# Reading the surface of a Ruminococcus DUF5071 protein

The surface covered by our binder was a stretch of helices and loops on a DUF5071 domain-containing protein from Ruminococcus sp. It mixed acidic side chains and a few lysines with nonpolar groups from tryptophan, leucine and isoleucine. An 88-residue minibinder lay against it, presenting its first and second helices.

Target sequence: MDIRALVPKDKYDITVISELKKLSDTEIEPIIPGLLEWIQDMDWPVAGDTAEILSVHSKVTALFIPKLLRPEQTDDIWKFNIITYLLKRNRSFSENALITAEVERIAVSPTKGEQLEDVDKAAKSYLYE

Starting binder: PSEEELEEALAFIKELYKEKGRELRDFAEEIQIPMENLREFFSQVRQLLLEAVEEAEEKVEQGGSREELEEIFEERADRAREAGERLR

Folding the sequences together gives this model.
């Protein structure tokens, strides 16, 4: 089966969730970037289940998170959701030094957009509470 | 303006930024912007609303009213909606 077919086709595509839950870290890794796109808005029907799947596979998911938290990534709601609904689900993410460095940067030296979307507050909460 | 008045105005600007951002996400769903165009649309929304924040902050320094701040954001939201129509 082409693993790329298991990336949800739209925000209502919950049909793939049961198959995604069966995958190992090795099997799911190629589609982690596609799955991460589905937590950009937690109001999307597929978002909650996708975040849970991503957090279960934290070791491979962690490989793709630092780029999404960097200042060059300007979707600050996405950053907020990553910290609040993905990183907080599984404390093993804090073992990744690159993730920790980007969250620390947001907590101490946020961009304007990160401040406006409270990403700095989410980062501080993750690091210190 | 006093330090307290400035802080209140900046908090209001942040509220406008968030409110218009939510309104424009709802707009994208209402007019059914295709999924492949949503990232471009939200990129334009963020750029326009950040410009509104910058202009609003300057207006606050000049003693601008809340109504003037709202007009700055509404003008940018109108431009975002026009961009969204081109992306549907």

Every structure and binding effect here was predicted by computer, and none was measured in a laboratory. Each mutant was made from the running best, initially the starting binder, and compared with it.

## 1. K14L

We began on the binder's first helix with K14L. Lys14 had rested against target Leu116 and formed a salt bridge with Asp118, close to the like-charged Lys121. The replacement was predicted to weaken binding severely, and the mutant could not be placed reliably on the target. Leucine could offer nonpolar contact but no charge, so losing the pairing with Asp118 was a likely cause.

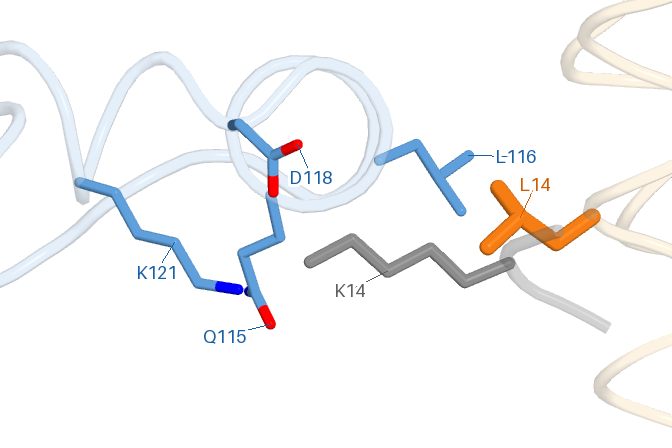
K14L beside target Gln115, Leu116, Asp118 and Lys121, with the old side chain gray, the new one orange and target residues blue. In every panel, a dashed line is a polar contact in that particular model; only those that persist from model to model count as bonds in the text.

## 2. Y17R

Y17R changed the next turn of that helix, where the tyrosine ring lay against target Leu116 and Glu117. This mutant was a far poorer predicted binder, with no dependable bound structure. Arginine might have paired with the glutamate, but the result suggested that a broad ring mattered more here than a complementary charge.

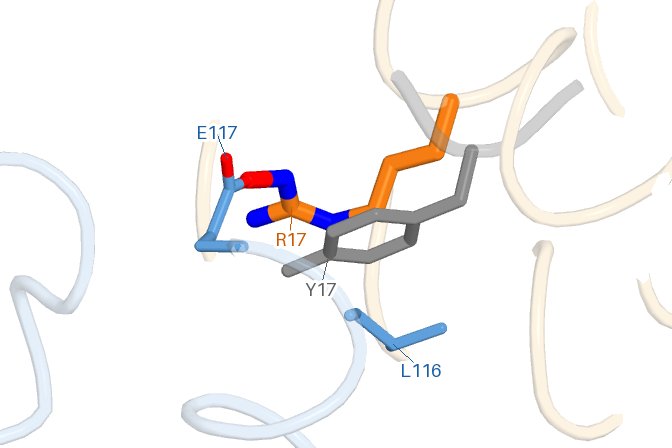
Y17R with target Leu116 and Glu117.

## 3. K14R

K14R kept the positive charge of the binder lysine that touched target Leu116 and paired with Asp118. Predicted binding was reduced. Arg14 still leaned on Leu116, but the salt bridge was gone. Charge alone was apparently insufficient: lysine's shorter reach and compact tip may have suited the approach to Asp118.

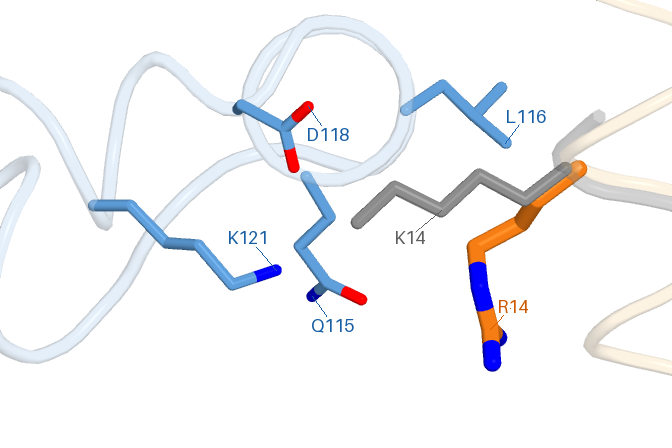
K14R among target Gln115, Leu116, Asp118 and Lys121.

## 4. E29M

Farther along the first helix, E29M replaced a glutamate that formed a salt bridge with target Lys11. The change was predicted to be harmless, though without clear benefit. Met29 settled against Lys11, and contact with the lysine's hydrocarbon stem perhaps made up for the lost charge pair. We kept the starting binder.

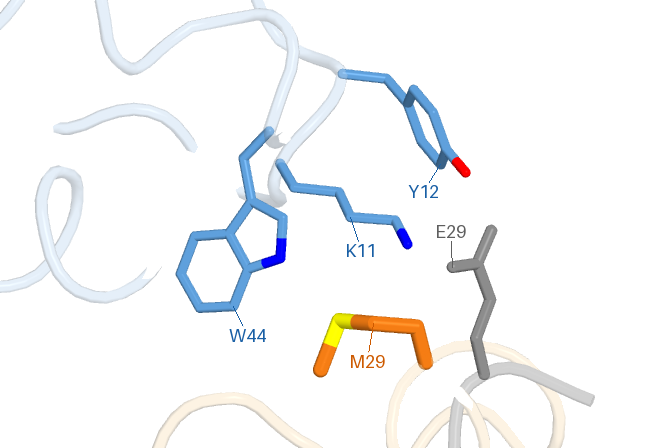
E29M near target Lys11, Tyr12 and Trp44.

## 5. M35L/R39F/E57G

M35L/R39F/E57G took us to the binder's second helix. Met35 had touched target Trp38, while Arg39 and Glu57 had formed salt bridges with target Glu37 and Lys112, respectively. The combination was computed to be highly unfavorable, and its position on the target was uncertain. Removing those charge pairs and putting flexible glycine into a helix could each have hurt, but their effects were not separated.

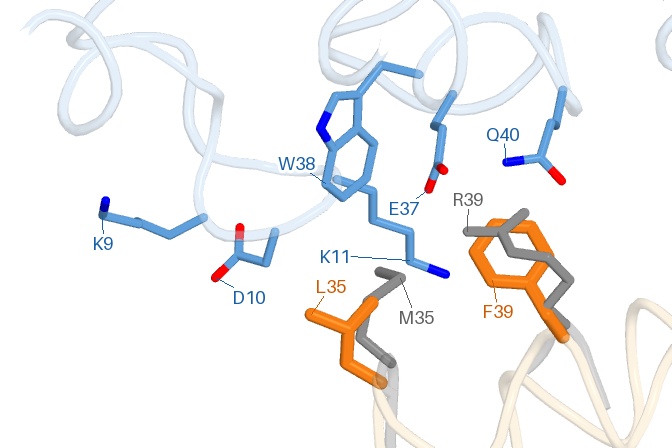
R39F and M35L, laid onto the earlier design's pose, near target Lys11, Glu37, Trp38 and Gln40.

## 6. M35L/L50R/E61R

In M35L/L50R/E61R, all the replacements again fell on the second helix. Met35 had contacted target Trp38, Leu50 had only grazed Lys112, Gly113 and Leu116, and Glu61 had no lasting partner on the target. Predicted binding was essentially unchanged, so the running best stayed.

Leu35 kept the Trp38 contact, and Arg61 remained unengaged. Arg50 made a hydrogen bond to the backbone of target Thr74 and a salt bridge with Asp76, while binder Tyr17 gained a hydrogen bond to Glu117. Leucine's acceptance here pointed toward R39F or E57G as the trouble in the previous mutant.

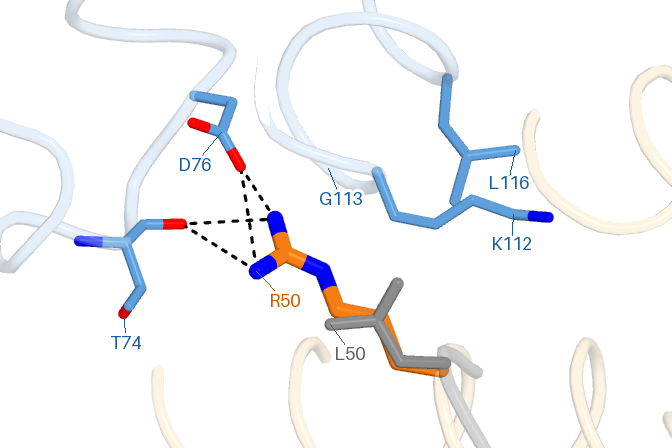
L50R with target Thr74, Asp76, Lys112, Gly113 and Leu116.

## 7. M35F

M35F put an aromatic ring where the binder's methionine had met target Trp38. It was predicted to strengthen binding and became the running best. Phe35 had the same partner, so the likely gain lay in the quality of the fit: a flat, rigid ring can cover a tryptophan well while giving up less freedom of movement than methionine.

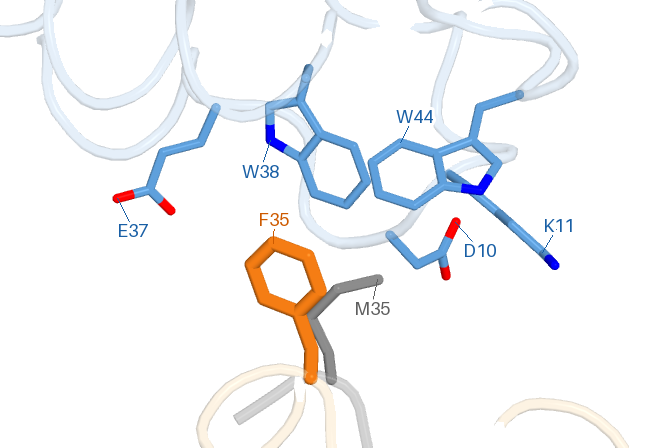
M35F near target Glu37, Trp38 and Trp44.

## 8. K14F/Y17P/K18A

With Phe35 in place, K14F/Y17P/K18A altered neighboring positions on the first helix. Binder Lys14 and Lys18 had paired with target Asp118, Lys14 and Tyr17 had touched Leu116, and Tyr17 had also touched Glu117. Predicted binding was greatly reduced, and no trustworthy arrangement of the complex emerged. The charges facing Asp118 were gone, and proline probably disturbed the helix, although no single replacement could be blamed.

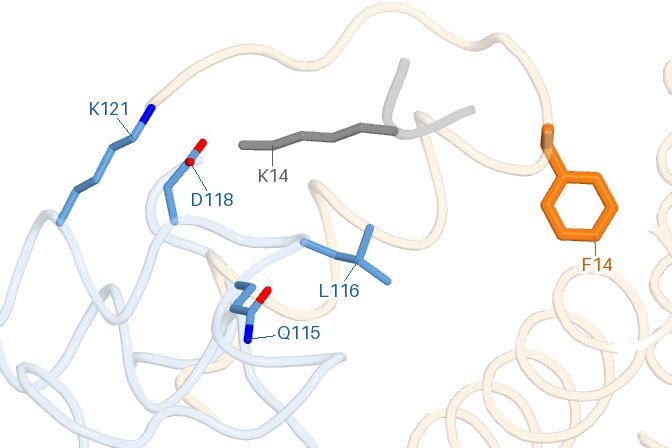
K14F, laid onto the earlier design's pose, beside target Gln115, Leu116, Asp118 and Lys121.

## 9. K14Y

K14Y offered a ring and a hydroxyl in place of the binder lysine that met target Leu116 and Asp118. It was predicted to be very harmful, leaving the binding geometry unresolved. Like leucine, tyrosine could not form a salt bridge. With arginine having lost that bridge too, the position appeared to need both lysine's charge and its shape.

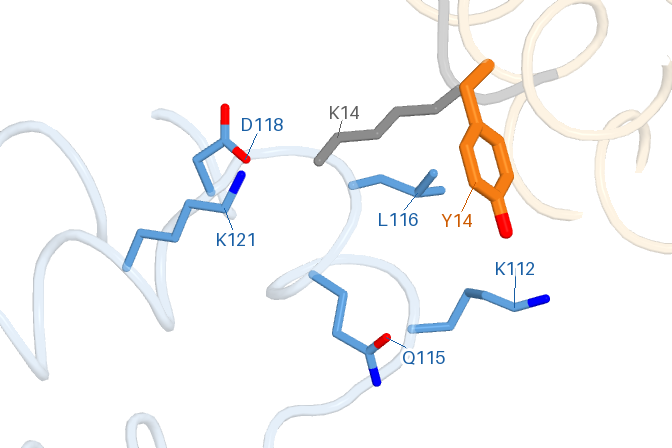
K14Y with target Lys112, Gln115, Leu116, Asp118 and Lys121.

## 10. L50R

L50R now appeared alone, replacing the binder leucine that brushed target Lys112, Gly113 and Leu116. Its effect was computed to be about neutral, and it was not carried forward. Arg50 again paired with Asp76. Elsewhere, binder Lys14 gained a hydrogen bond to the backbone of target Gln115, and Tyr17 gained one to Glu117. The contacts did not explain why these additions brought no advantage.

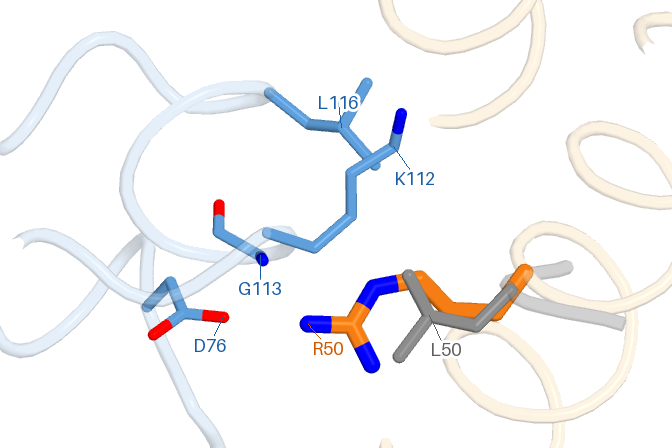
L50R near target Asp76, Lys112, Gly113 and Leu116.

## 11. R46Y

R46Y replaced a second-helix arginine that lay against target Thr74 and Asp75, hydrogen bonding to the former's backbone and forming a salt bridge with the latter. The mutant was a poorer predicted binder. Tyr46 touched Ile77 instead, and binder Arg25, Glu29 and Phe35 picked up packing against target Ile77, Lys11 and Glu37, respectively. That packing apparently could not repay the loss of a positive hydrogen bond donor beside an acidic loop.

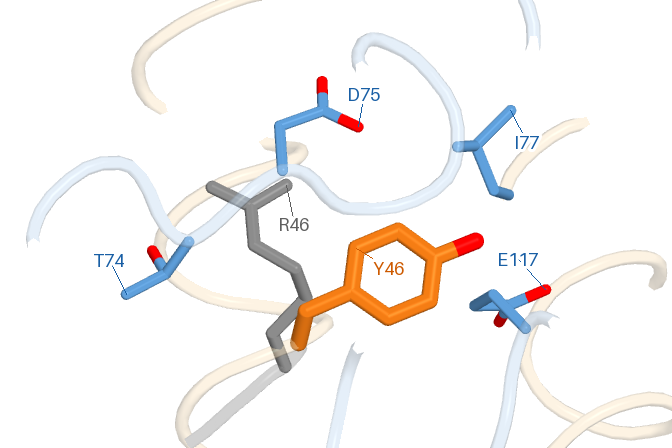
R46Y with target Thr74, Asp75, Ile77 and Glu117.

## 12. K18R/E29A/F35Y

K18R/E29A/F35Y involved both helices. Binder Lys18 had paired with target Asp118, Glu29 had paired with Lys11, and Phe35 had rested on Trp38. Together the replacements were predicted to weaken binding. Arg18 preserved its salt bridge, but Ala29 scarcely reached Lys11, and Tyr35 traded the Trp38 contact for a hydrogen bond to Glu37. Either loss could have contributed.

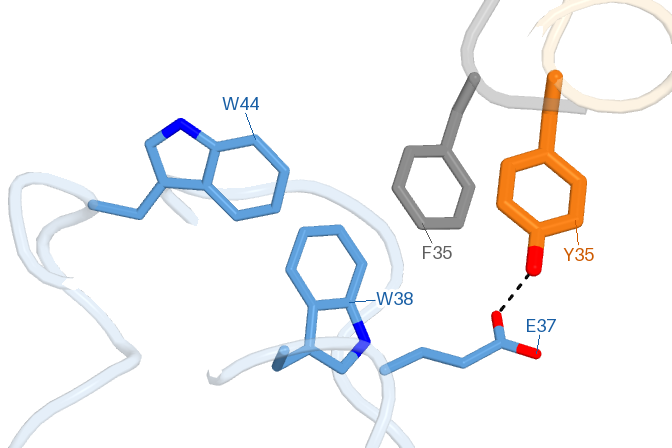
F35Y beside target Glu37, Trp38 and Trp44.

## 13. E29I

E29I placed a branched nonpolar residue where the binder's glutamate had paired with target Lys11. This was computed to be unfavorable. Ile29 made only glancing contact with the lysine. Methionine, tolerated earlier, was longer and more flexible, so the position seemed to need some engagement of Lys11, whether through charge or packing.

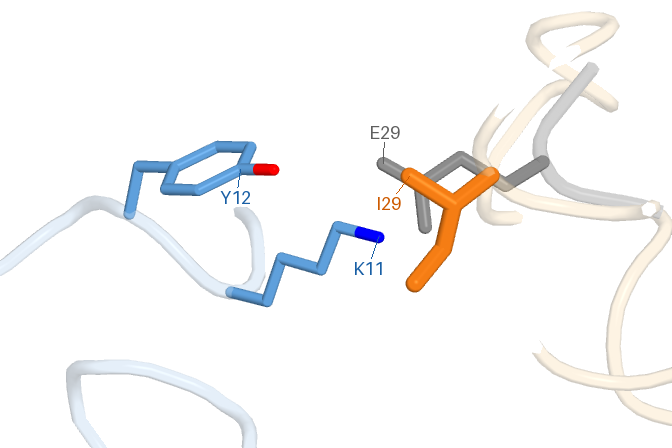
E29I near target Lys11 and Tyr12.

## 14. F42R

F42R changed a second-helix phenylalanine that had no consistent contact with the target. The replacement was predicted to be helpful, and this mutant became the running best. Arg42 hydrogen bonded to target Gln40, lay against Trp44 and formed a salt bridge with Asp75. Its length and charge probably let it reach polar partners that phenylalanine could not use.

Its neighbors adjusted too. Binder Leu38 met target Trp44, Arg25 touched Ile77, and Arg46 gained a salt bridge with Asp76 while ceasing to pack against Asp75.

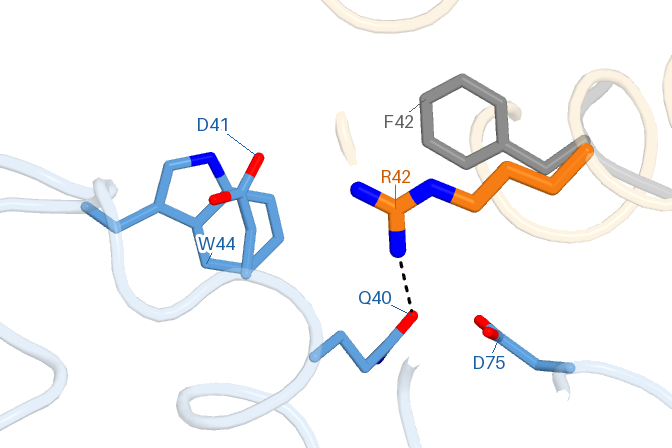
F42R among target Gln40, Asp41, Trp44 and Asp75.

## 15. Y17F/K18Q/E29D

Y17F/K18Q/E29D returned us to the first helix. Binder Tyr17 had covered target Leu116 and Glu117, Lys18 had paired with Asp118, and Glu29 had both packed and paired with Lys11. Predicted binding was improved, and all three replacements entered the running best.

Phe17 retained the ring contacts, and the shorter Asp29 kept the salt bridge. Gln18 hydrogen bonded to Asp118 and the backbone of Leu116. Meanwhile, binder Arg42 left Trp44 and bonded to the backbone of Gln40. Glutamine's amide may have suited its site while easing the crowding of positive charge near binder Lys14, but this mutant could not assign the credit.

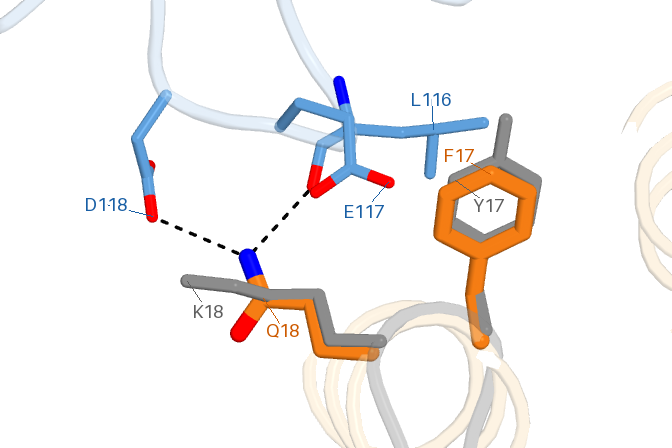
K18Q and Y17F with target Leu116, Glu117 and Asp118.

## 16. F17Y

F17Y restored the hydroxyl to the binder ring lying on target Leu116 and Glu117. Predicted binding was about the same, and Phe17 stayed. Tyr17 touched the same residues, while binder Arg42 regained Trp44 and shifted its hydrogen bond from the backbone of Gln40 to the side chain. The hydroxyl seemed dispensable, suggesting that the preceding gain came from K18Q, E29D or both.

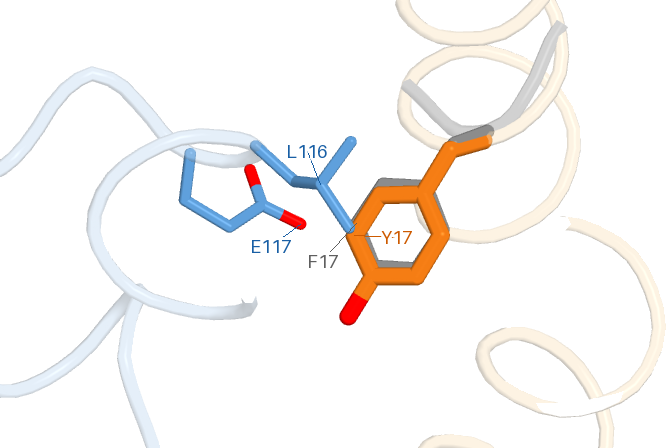
F17Y against target Leu116 and Glu117.

## 17. R42L

R42L replaced the binder arginine that linked the backbone of target Gln40 with the charge of Asp75. It was predicted to be harmful, and Arg42 was retained. Leu42, like the original phenylalanine, found no stable partner on the target, supporting the inference that this position needed a long, positively charged side chain.

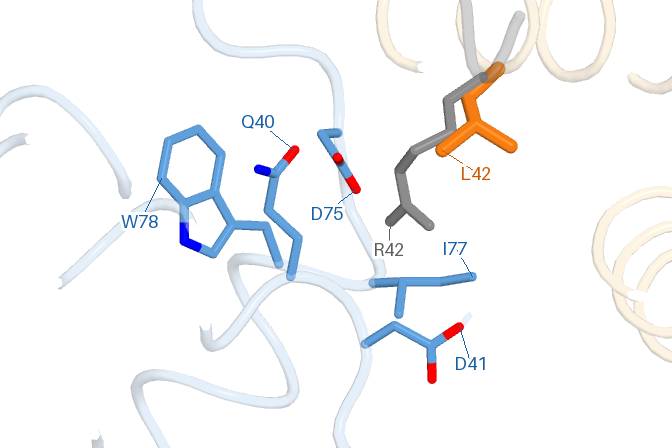
R42L near target Gln40, Asp41, Asp75, Ile77 and Trp78.

## What this target wants from a binder

The best design overall was mutant 15, carrying Y17F/K18Q/E29D/M35F/F42R relative to the start. It was a far better predicted binder than the starting design, with a confidently modelled interface.

Final binder: PSEEELEEALAFIKELFQEKGRELRDFADEIQIPFENLREFRSQVRQLLLEAVEEAEEKVEQGGSREELEEIFEERADRAREAGERLR

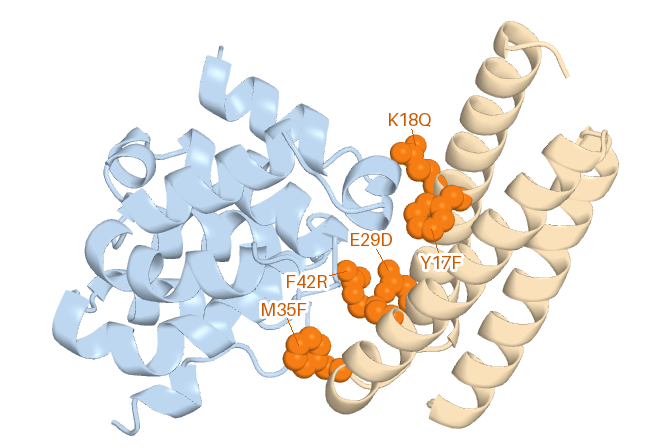
The whole final complex, with the target pale blue, the binder pale orange and side chains differing from the start shown as orange spheres.

On the binder's first helix, the predictions favored lysine at 14, paired with target Asp118, and either phenylalanine or tyrosine at 17, covering Leu116 and Glu117. Glutamine at 18 and aspartate at 29 were favored as part of a combination. Position 29 did best when it engaged target Lys11, through an acid or a flexible methionine.

On the second helix, they favored phenylalanine at 35, against target Trp38 and Trp44, and arginines at 42 and 46, reaching Gln40 and the stretch from Thr74 to Asp76. Binder Arg39 and Glu57 kept their salt bridges to target Glu37 and Lys112, though neither was tested alone.

The predictions argued against replacing binder Lys14, even with arginine, and against arginine at 17, isoleucine at 29 or uncharged substitutes for Arg42 and Arg46. An extra salt bridge from position 50 brought no clear gain. Overall, they favored aromatic rings on the target's nonpolar patches, together with charged side chains of the right reach for its acidic loops.